Researcher: The target is a response regulatory domain-containing protein from unclassified candidate division Zixibacteria.

Target sequence: MKNILIVDDEEDIRSLYQCELEGEGYKTHSVASGEEALQFIGADTSVDLVILDIKMGLLDGLQVLERLRGMKSDLPVILNSAYSTYKNNFTSWLADAYLVKSPNLDELKTQVKELLAP

Starting minibinder: SQYARDHLAYVGERKKISATIYRIQARIEALGPGSPRHREFSRRRDELFDEIGEVFPYMWKERVPFAERVVLVRAAIARLEALERAV

Computed backbone of the complex, before any changes:
């Protein structure tokens, strides 16, 4: 069973993504901030993929992504943003995928399945 | 597995992009802000970043396999290294 970490400061997004991804057969954890994400991953937890929001409070998702690459360079990361403009920031190129937030989660589910392929 | 090996190869190449970009930025800043060469190479860097930046949305949208991503990223690195040498 693959473990997905969802990092988003909006509880409604965390709840929706957990429900949808658990319905696909994944185990999920969610945290509200970049600091919590770094602590969770640094605690040597079993995380196979991270879905990472860019716009969060004090520590934004691009900063989190950069730090994650120093910690777990091969951990798949999907950036998840309300905006397409971060695609041109070279830090975003450290991600394995970039998604613009949508009420339709089909592309998210497809990217997760592909990145977790055996 | 072959998938895991391909992913690790991609991760390795992606790291080289970041390192090369930081070296280019340091070399351009050493030219002195406001100098004609600083302006010239800043423009060339920005144009190259725009072109290379199109590669990543393409790879993400088309879900390009990691083995093919390695090829695309190596080509981007070669262009970045050519700029680095020019500065």
């Amino acid at each position: 069973m693959k473990n997905i970490l969802i990092v988003d400061d909006e509880e409604d997004i965390r709840s929706l993504y957990q429900c949808e991804l658990e319905g696909e057969g994944y185990k999920t954890h969610s945290v509200a901030s970049g600091e919590e994400a770094l602590q969770f991953i640094g605690a040597d937890t079993s995380v196979d993929l991270v879905i990472l929001d860019i716009k969060m409070g004090l520590l934004d998702g691009l900063q989190v992504l950069e730090r994650l690459r120093g910690m777990k360079s091969d951990l798949p990361v999907i950036l998840n943003s309300a905006y397409s403009t971060y695609k041109n920031n070279f830090t975003s190129w450290l991600a394995d995928a970039y998604l613009v937030k949508s009420p339709n989660l089909d592309e998210l589910k497809t990217q997760v399945k592909e990145l977790l392929a055996p | 597995s072959q998938y895991a090996r391909d992913h690790l190869a991609y991760v390795g190449e992606r790291k080289k992009i970041s390192a090369t970009i930081y070296r280019i930025q340091a070399r351009i800043e050493a030219l002195g802000p406001g100098s004609p060469r600083h302006r010239e190479f800043s423009r060339r860097r920005d144009e190259l970043f725009d072109e290379i930046g199109e590669v990543f949305p393409y790879m993400w949208k088309e879900r390009v396999p990691f083995a093919e991503r390695v090829v695309l990223v190596r080509a981007a690195i070669a262009r970045l290294e050519a700029l680095e040498r020019a500065v």

Modeller: All structures and effects here come from computation, not from experiment.

Researcher: The first candidate has valine in place of Ile21, in the binder's first helix. What happens?

Modeller: It is predicted to strengthen binding. Ile21 touches the target's Phe90 and Trp93, while valine reaches only Phe90. The binder's Phe49 now meets both rings, so the smaller side chain may let the surfaces settle together. This becomes the parent sequence, the baseline for further edits.

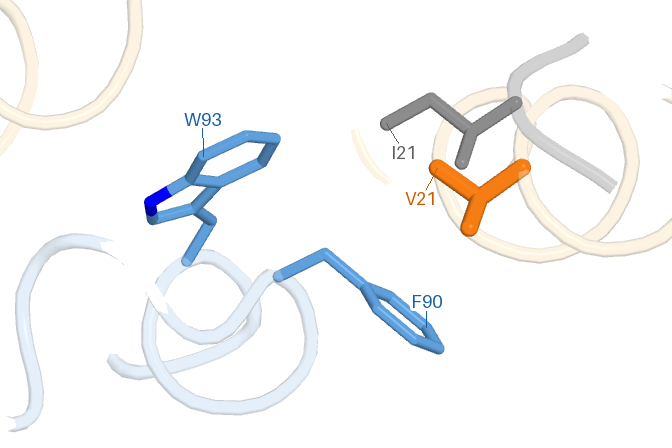
Valine in place of Ile21 near target Phe90 and Trp93, with the old side chain gray, the new one orange and target residues blue. In every panel, a dashed line is a polar contact in that particular model; the text counts only contacts that most of the models share.

Researcher: And serine in place of Arg63, in a binder loop?

Modeller: Predicted binding is much weaker. Arginine forms salt bridges with the target's Glu107 and Glu114 and lies against Thr110 and Gln111. With serine, no reliable complex emerges, probably because both charge and reach are gone.

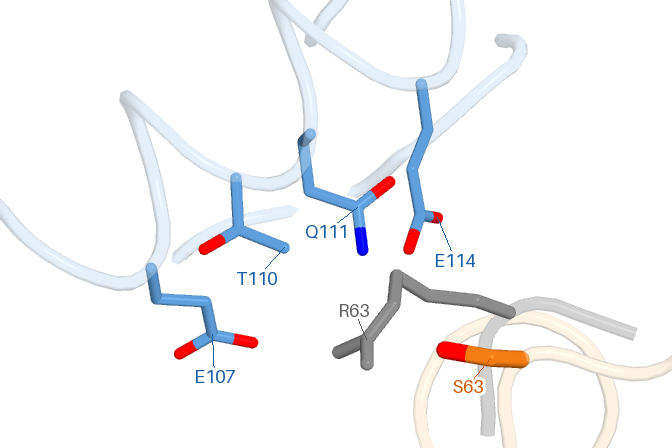
Serine in place of Arg63, with target Glu107, Thr110, Gln111 and Glu114.

Researcher: What about glutamine in place of Val21?

Modeller: That is predicted to weaken binding greatly. Valine rests against the target's Phe90, whereas glutamine leaves the binder's placement uncertain. A longer, polar side chain seems ill suited to this hydrophobic spot.

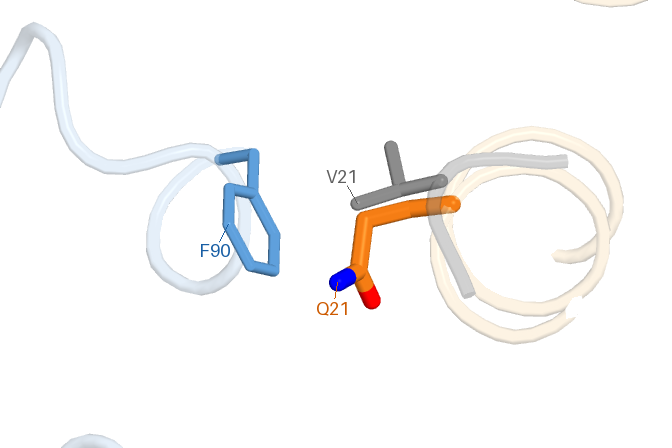
Glutamine in place of Val21, beside target Phe90.

Researcher: Methionine in place of Phe56, in the second helix?

Modeller: Predicted binding is weaker. Either residue touches the target's Trp93, but a flexible chain may fit it less snugly than a flat ring.

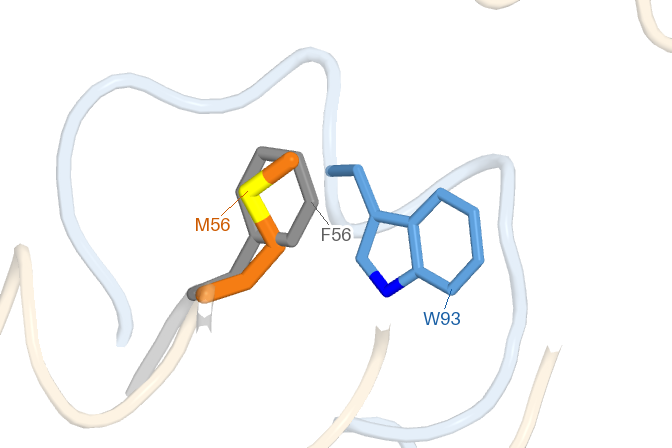
Methionine in place of Phe56, beside target Trp93.

Researcher: How does methionine in place of Phe49, in the same helix, fare?

Modeller: It is predicted to weaken binding sharply. Methionine still meets the target's Phe90 and Trp93, and contacts shift around the binder's first helix. Losing aromatic packing may matter, though the contacts don't explain so large a drop.

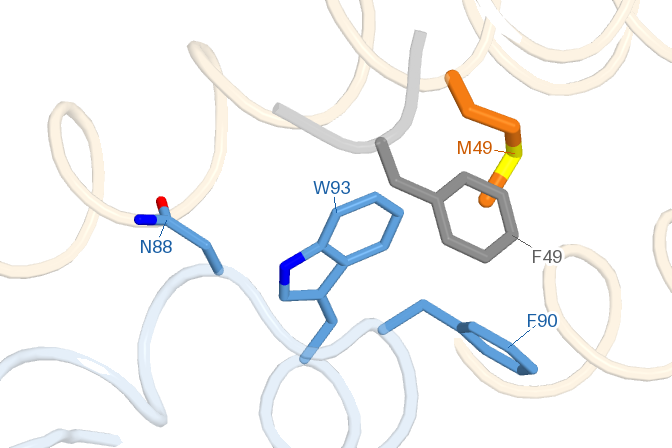
Methionine in place of Phe49, with target Asn88, Phe90 and Trp93.

Researcher: Aspartate in place of Tyr22, in the first helix?

Modeller: Predicted binding weakens. Tyrosine hydrogen-bonds to the target's Glu66 and leans on Phe90. Aspartate holds no lasting contact, probably being too short and sharing the glutamate's negative charge.

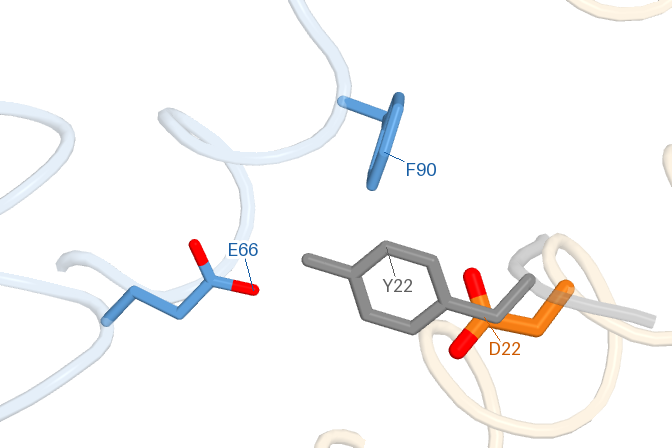
Aspartate in place of Tyr22, with target Glu66 and Phe90.

Researcher: What does isoleucine in place of Phe49 do?

Modeller: It is predicted to weaken binding. Isoleucine keeps the contact with the target's Trp93 but loses Phe90. As with methionine, hydrophobic character alone seems insufficient.

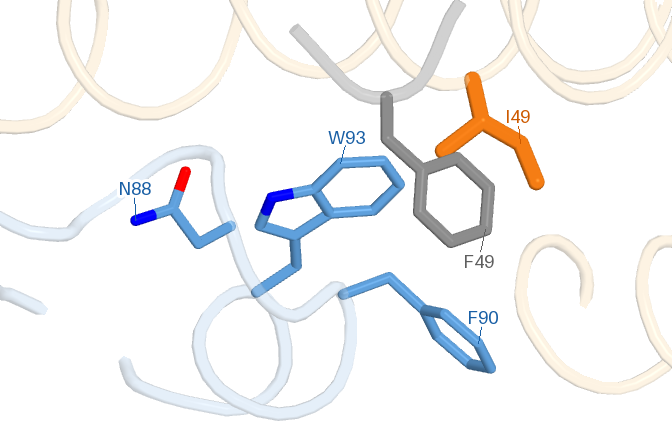
Isoleucine in place of Phe49, with target Asn88, Phe90 and Trp93.

Researcher: And glutamine in place of Pro57, in the second helix?

Modeller: Predicted binding is much stronger, and this becomes the parent sequence. Both residues touch the target's Lys87, and the binder's Trp60 regains a contact with target Trp93 that was lost with the valine edit. Proline lacks the backbone NH used in helical hydrogen bonding, so replacing it may steady the helix.

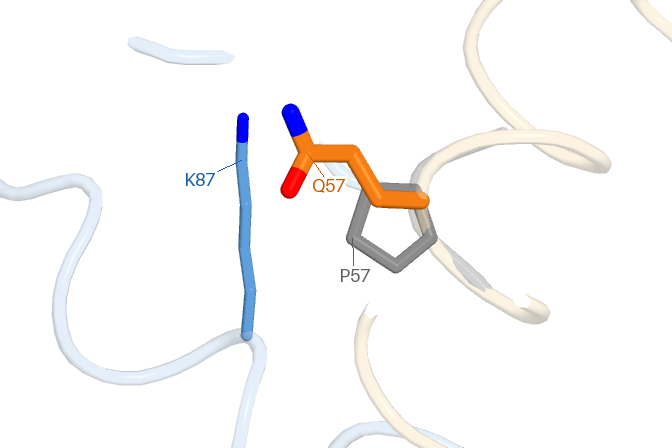
Glutamine in place of Pro57, beside target Lys87.

Researcher: Glutamate in place of Arg63?

Modeller: This is predicted to weaken binding. Glutamate still touches the target's Gln111, but the salt bridges vanish and its negative charge sits near Glu114, which probably repels it.

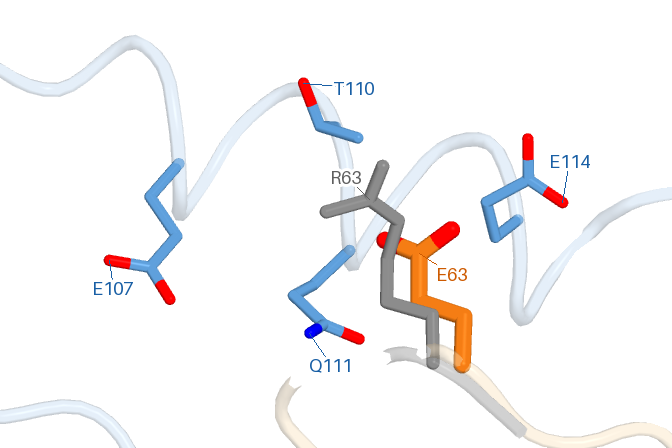
Glutamate in place of Arg63, with target Glu107, Thr110, Gln111 and Glu114.

Researcher: What about histidine in place of Ser18, in the first helix?

Modeller: Predicted binding is about the same. Serine only grazes the target's Leu94, while histidine reaches Glu66, Phe90 and Leu94. The added contact brings no clear benefit, so serine stays.

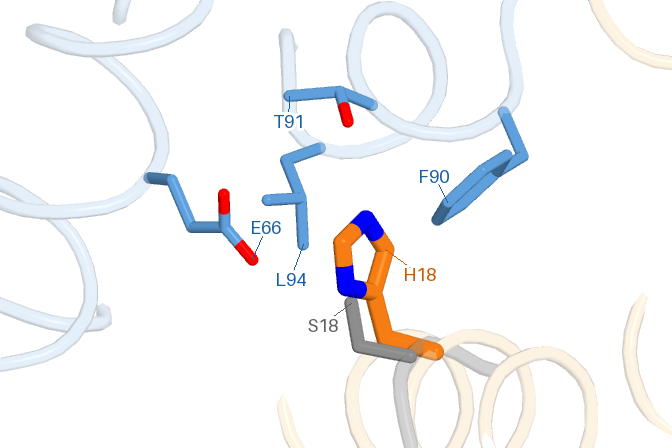
Histidine in place of Ser18, with target Glu66, Phe90, Thr91 and Leu94.

Researcher: Tryptophan in place of Arg63?

Modeller: Predicted binding is weaker. Tryptophan lies against the target's Thr110 and Gln111 but cannot form salt bridges. Bulk apparently doesn't substitute for positive charge here.

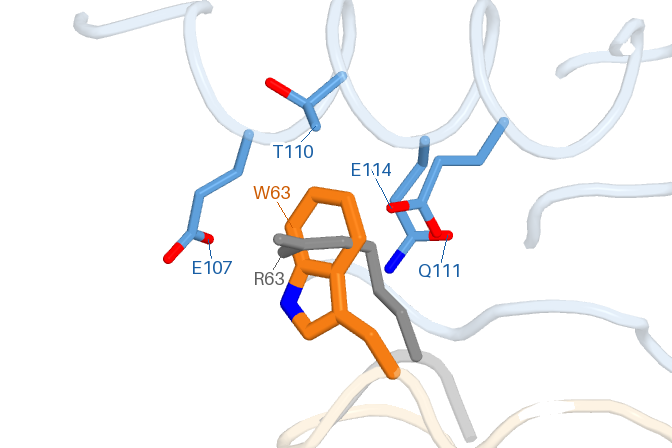
Tryptophan in place of Arg63, with target Glu107, Thr110, Gln111 and Glu114.

Researcher: How about threonine in place of Ile52, in the second helix?

Modeller: The edit is predicted to weaken binding. Threonine still touches the target's Trp93, but the binder's Phe49 loses target Phe90. A smaller, more polar residue may loosen this hydrophobic cluster.

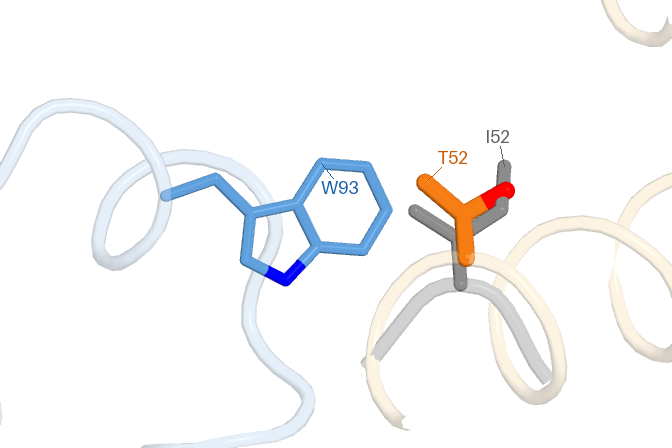
Threonine in place of Ile52, beside target Trp93.

Researcher: Tyrosine in place of Phe49?

Modeller: Predicted binding is essentially unchanged, and phenylalanine stays. Like isoleucine, tyrosine keeps the target's Trp93 and loses Phe90, yet it carries no clear cost. That suggests the aromatic ring matters more than the Phe90 contact.

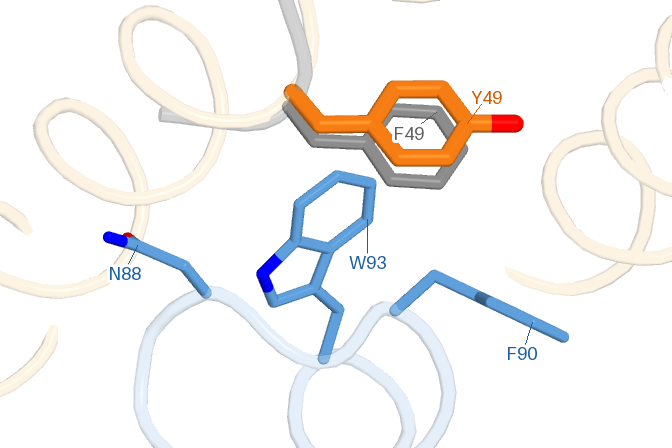
Tyrosine in place of Phe49, with target Asn88, Phe90 and Trp93.

Researcher: Arginine in place of Tyr10, in the first helix?

Modeller: Predicted binding is far weaker. Tyrosine only brushes the target's Trp93, Ala95 and Asp96, and arginine makes no stable contact. The binder's Tyr3 also loses its hold on target Glu114 and Ala117. Tyr10 may therefore help position the helix, since its own contacts hardly explain the loss.

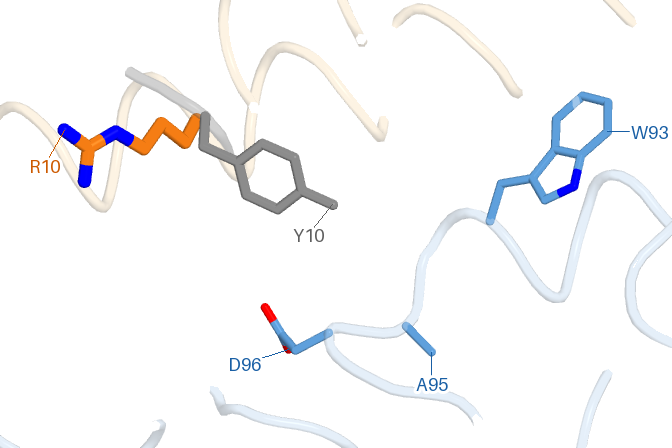
Arginine in place of Tyr10, with target Trp93, Ala95 and Asp96.

Researcher: And lysine in place of Arg14, a turn further along?

Modeller: It is predicted to weaken binding. Lysine keeps the salt bridge with the target's Asp96 and the contact with Leu94, and also remains near the target's like-charged Arg69. It trades a hydrogen bond to the Ser73 backbone for bonds to the Trp93 and Ala95 backbone. These changes don't clearly explain the decline.

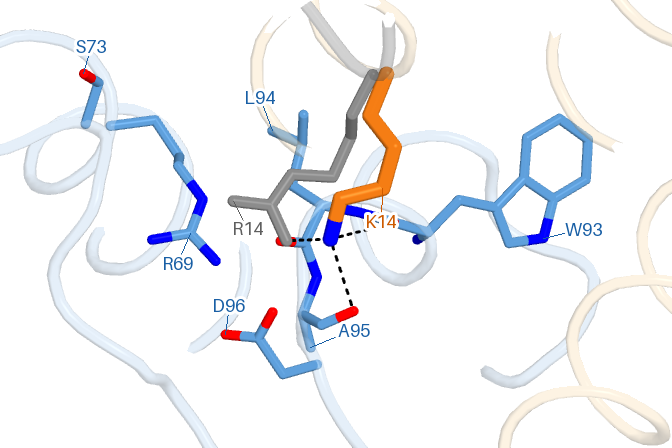
Lysine in place of Arg14, with target Arg69, Ser73, Leu94 and Asp96.

Researcher: Methionine in place of Leu8, also in the first helix?

Modeller: Predicted binding hardly changes. Methionine makes fuller contact with the target's Asp74 than leucine does, but a nonpolar chain probably gains little beside a charged residue. Leucine stays.

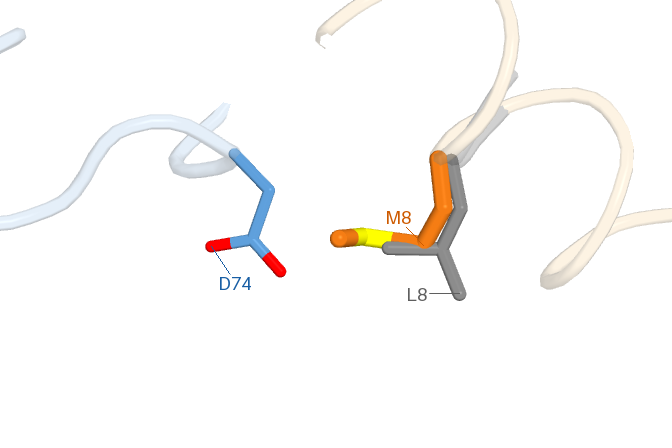
Methionine in place of Leu8, beside target Asp74.

Researcher: Isoleucine in place of Phe56?

Modeller: Predicted binding is weaker, although the contact with the target's Trp93 persists. Together with the methionine result, this points to a preference for a ring.

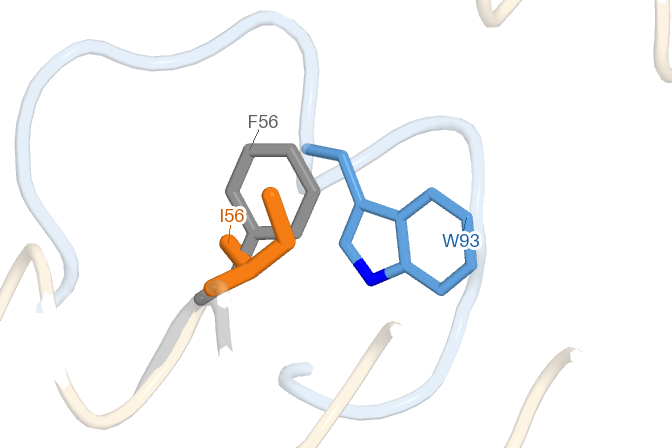
Isoleucine in place of Phe56, beside target Trp93.

Researcher: What about glutamine in place of Gly53, in the second helix?

Modeller: Predicted binding stays about level, so glycine remains. Glycine scarcely meets the target, whereas glutamine touches its Asn88 and hydrogen-bonds to its Trp93. However, the binder's Gln57 and Trp60 lose target Lys87, and Trp60 loses Trp93, so gains and losses may cancel.

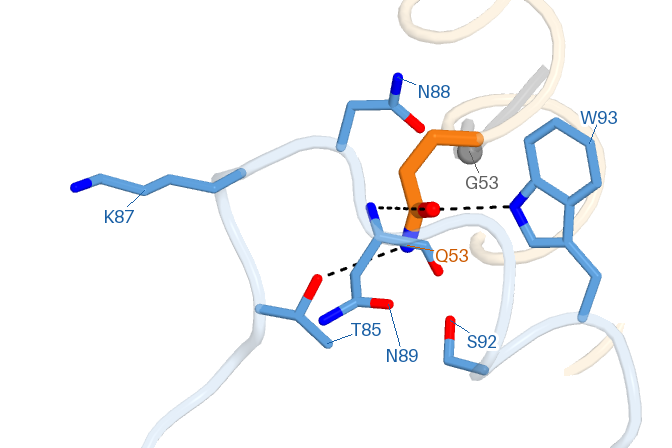
Glutamine in place of Gly53, with target Lys87, Asn88 and Trp93.

Researcher: Threonine in place of Arg14?

Modeller: That is predicted to strengthen binding, and it is carried forward. Threonine keeps the contact with the target's Leu94, giving up the Asp96 salt bridge and the hydrogen bonds to the target's backbone. The binder's His7 now meets target Pro76 and Asp96, and its Val11 meets target Arg69. Removing a long, positive side chain from beside that arginine may relieve repulsion, which lysine would not do.

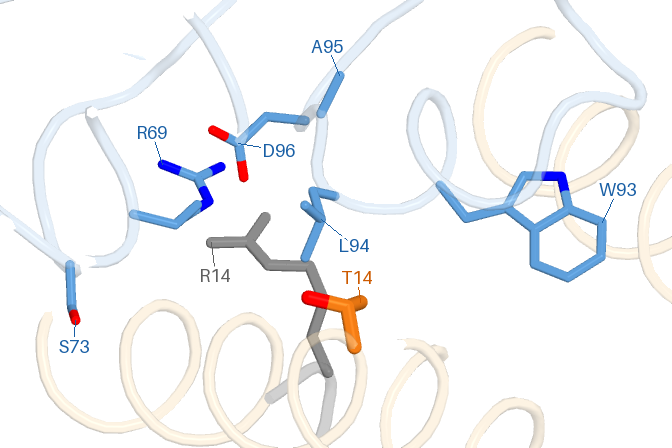
Threonine in place of Arg14, with target Arg69, Ser73, Leu94 and Asp96.

Researcher: Which candidate is best overall?

Modeller: The one combining Thr14, Val21 and Gln57. Its predicted binding is much stronger than the starting design's, and its modelled interface is confident.

Final sequence: SQYARDHLAYVGETKKISATVYRIQARIEALGPGSPRHREFSRRRDELFDEIGEVFQYMWKERVPFAERVVLVRAAIARLEALERAV

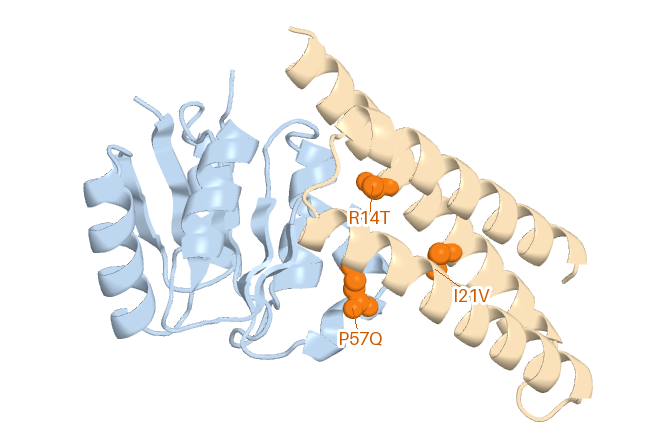
The final complex, with the target pale blue, the binder pale orange and the side chains that differ from the start as orange spheres.

Researcher: So what does this target want from a binder?

Modeller: The predictions favor a hydrophobic cluster around the target's Phe90 and Trp93. On the binder, that means aromatic rings at 49 and 56, isoleucine at 52 and a compact valine at 21. The binder's Trp60 also spans target Lys87, Trp93 and Tyr98, though no candidate varies it.

Around that cluster, they favor arginine at binder position 63, facing the target's Glu107 and Glu114, and tyrosine at 22, facing its Glu66 and Phe90. Tyrosine at 10, a small neutral residue at 14 and glutamine rather than proline at 57 are also preferred.

The changes to avoid on the binder are polar replacements at 21 or 52, nonaromatic ones at 49 or 56, negative charge at 22 or 63, and positive charge at 10 or 14. Extra contact at 8, 18 or 53 brings no clear predicted gain.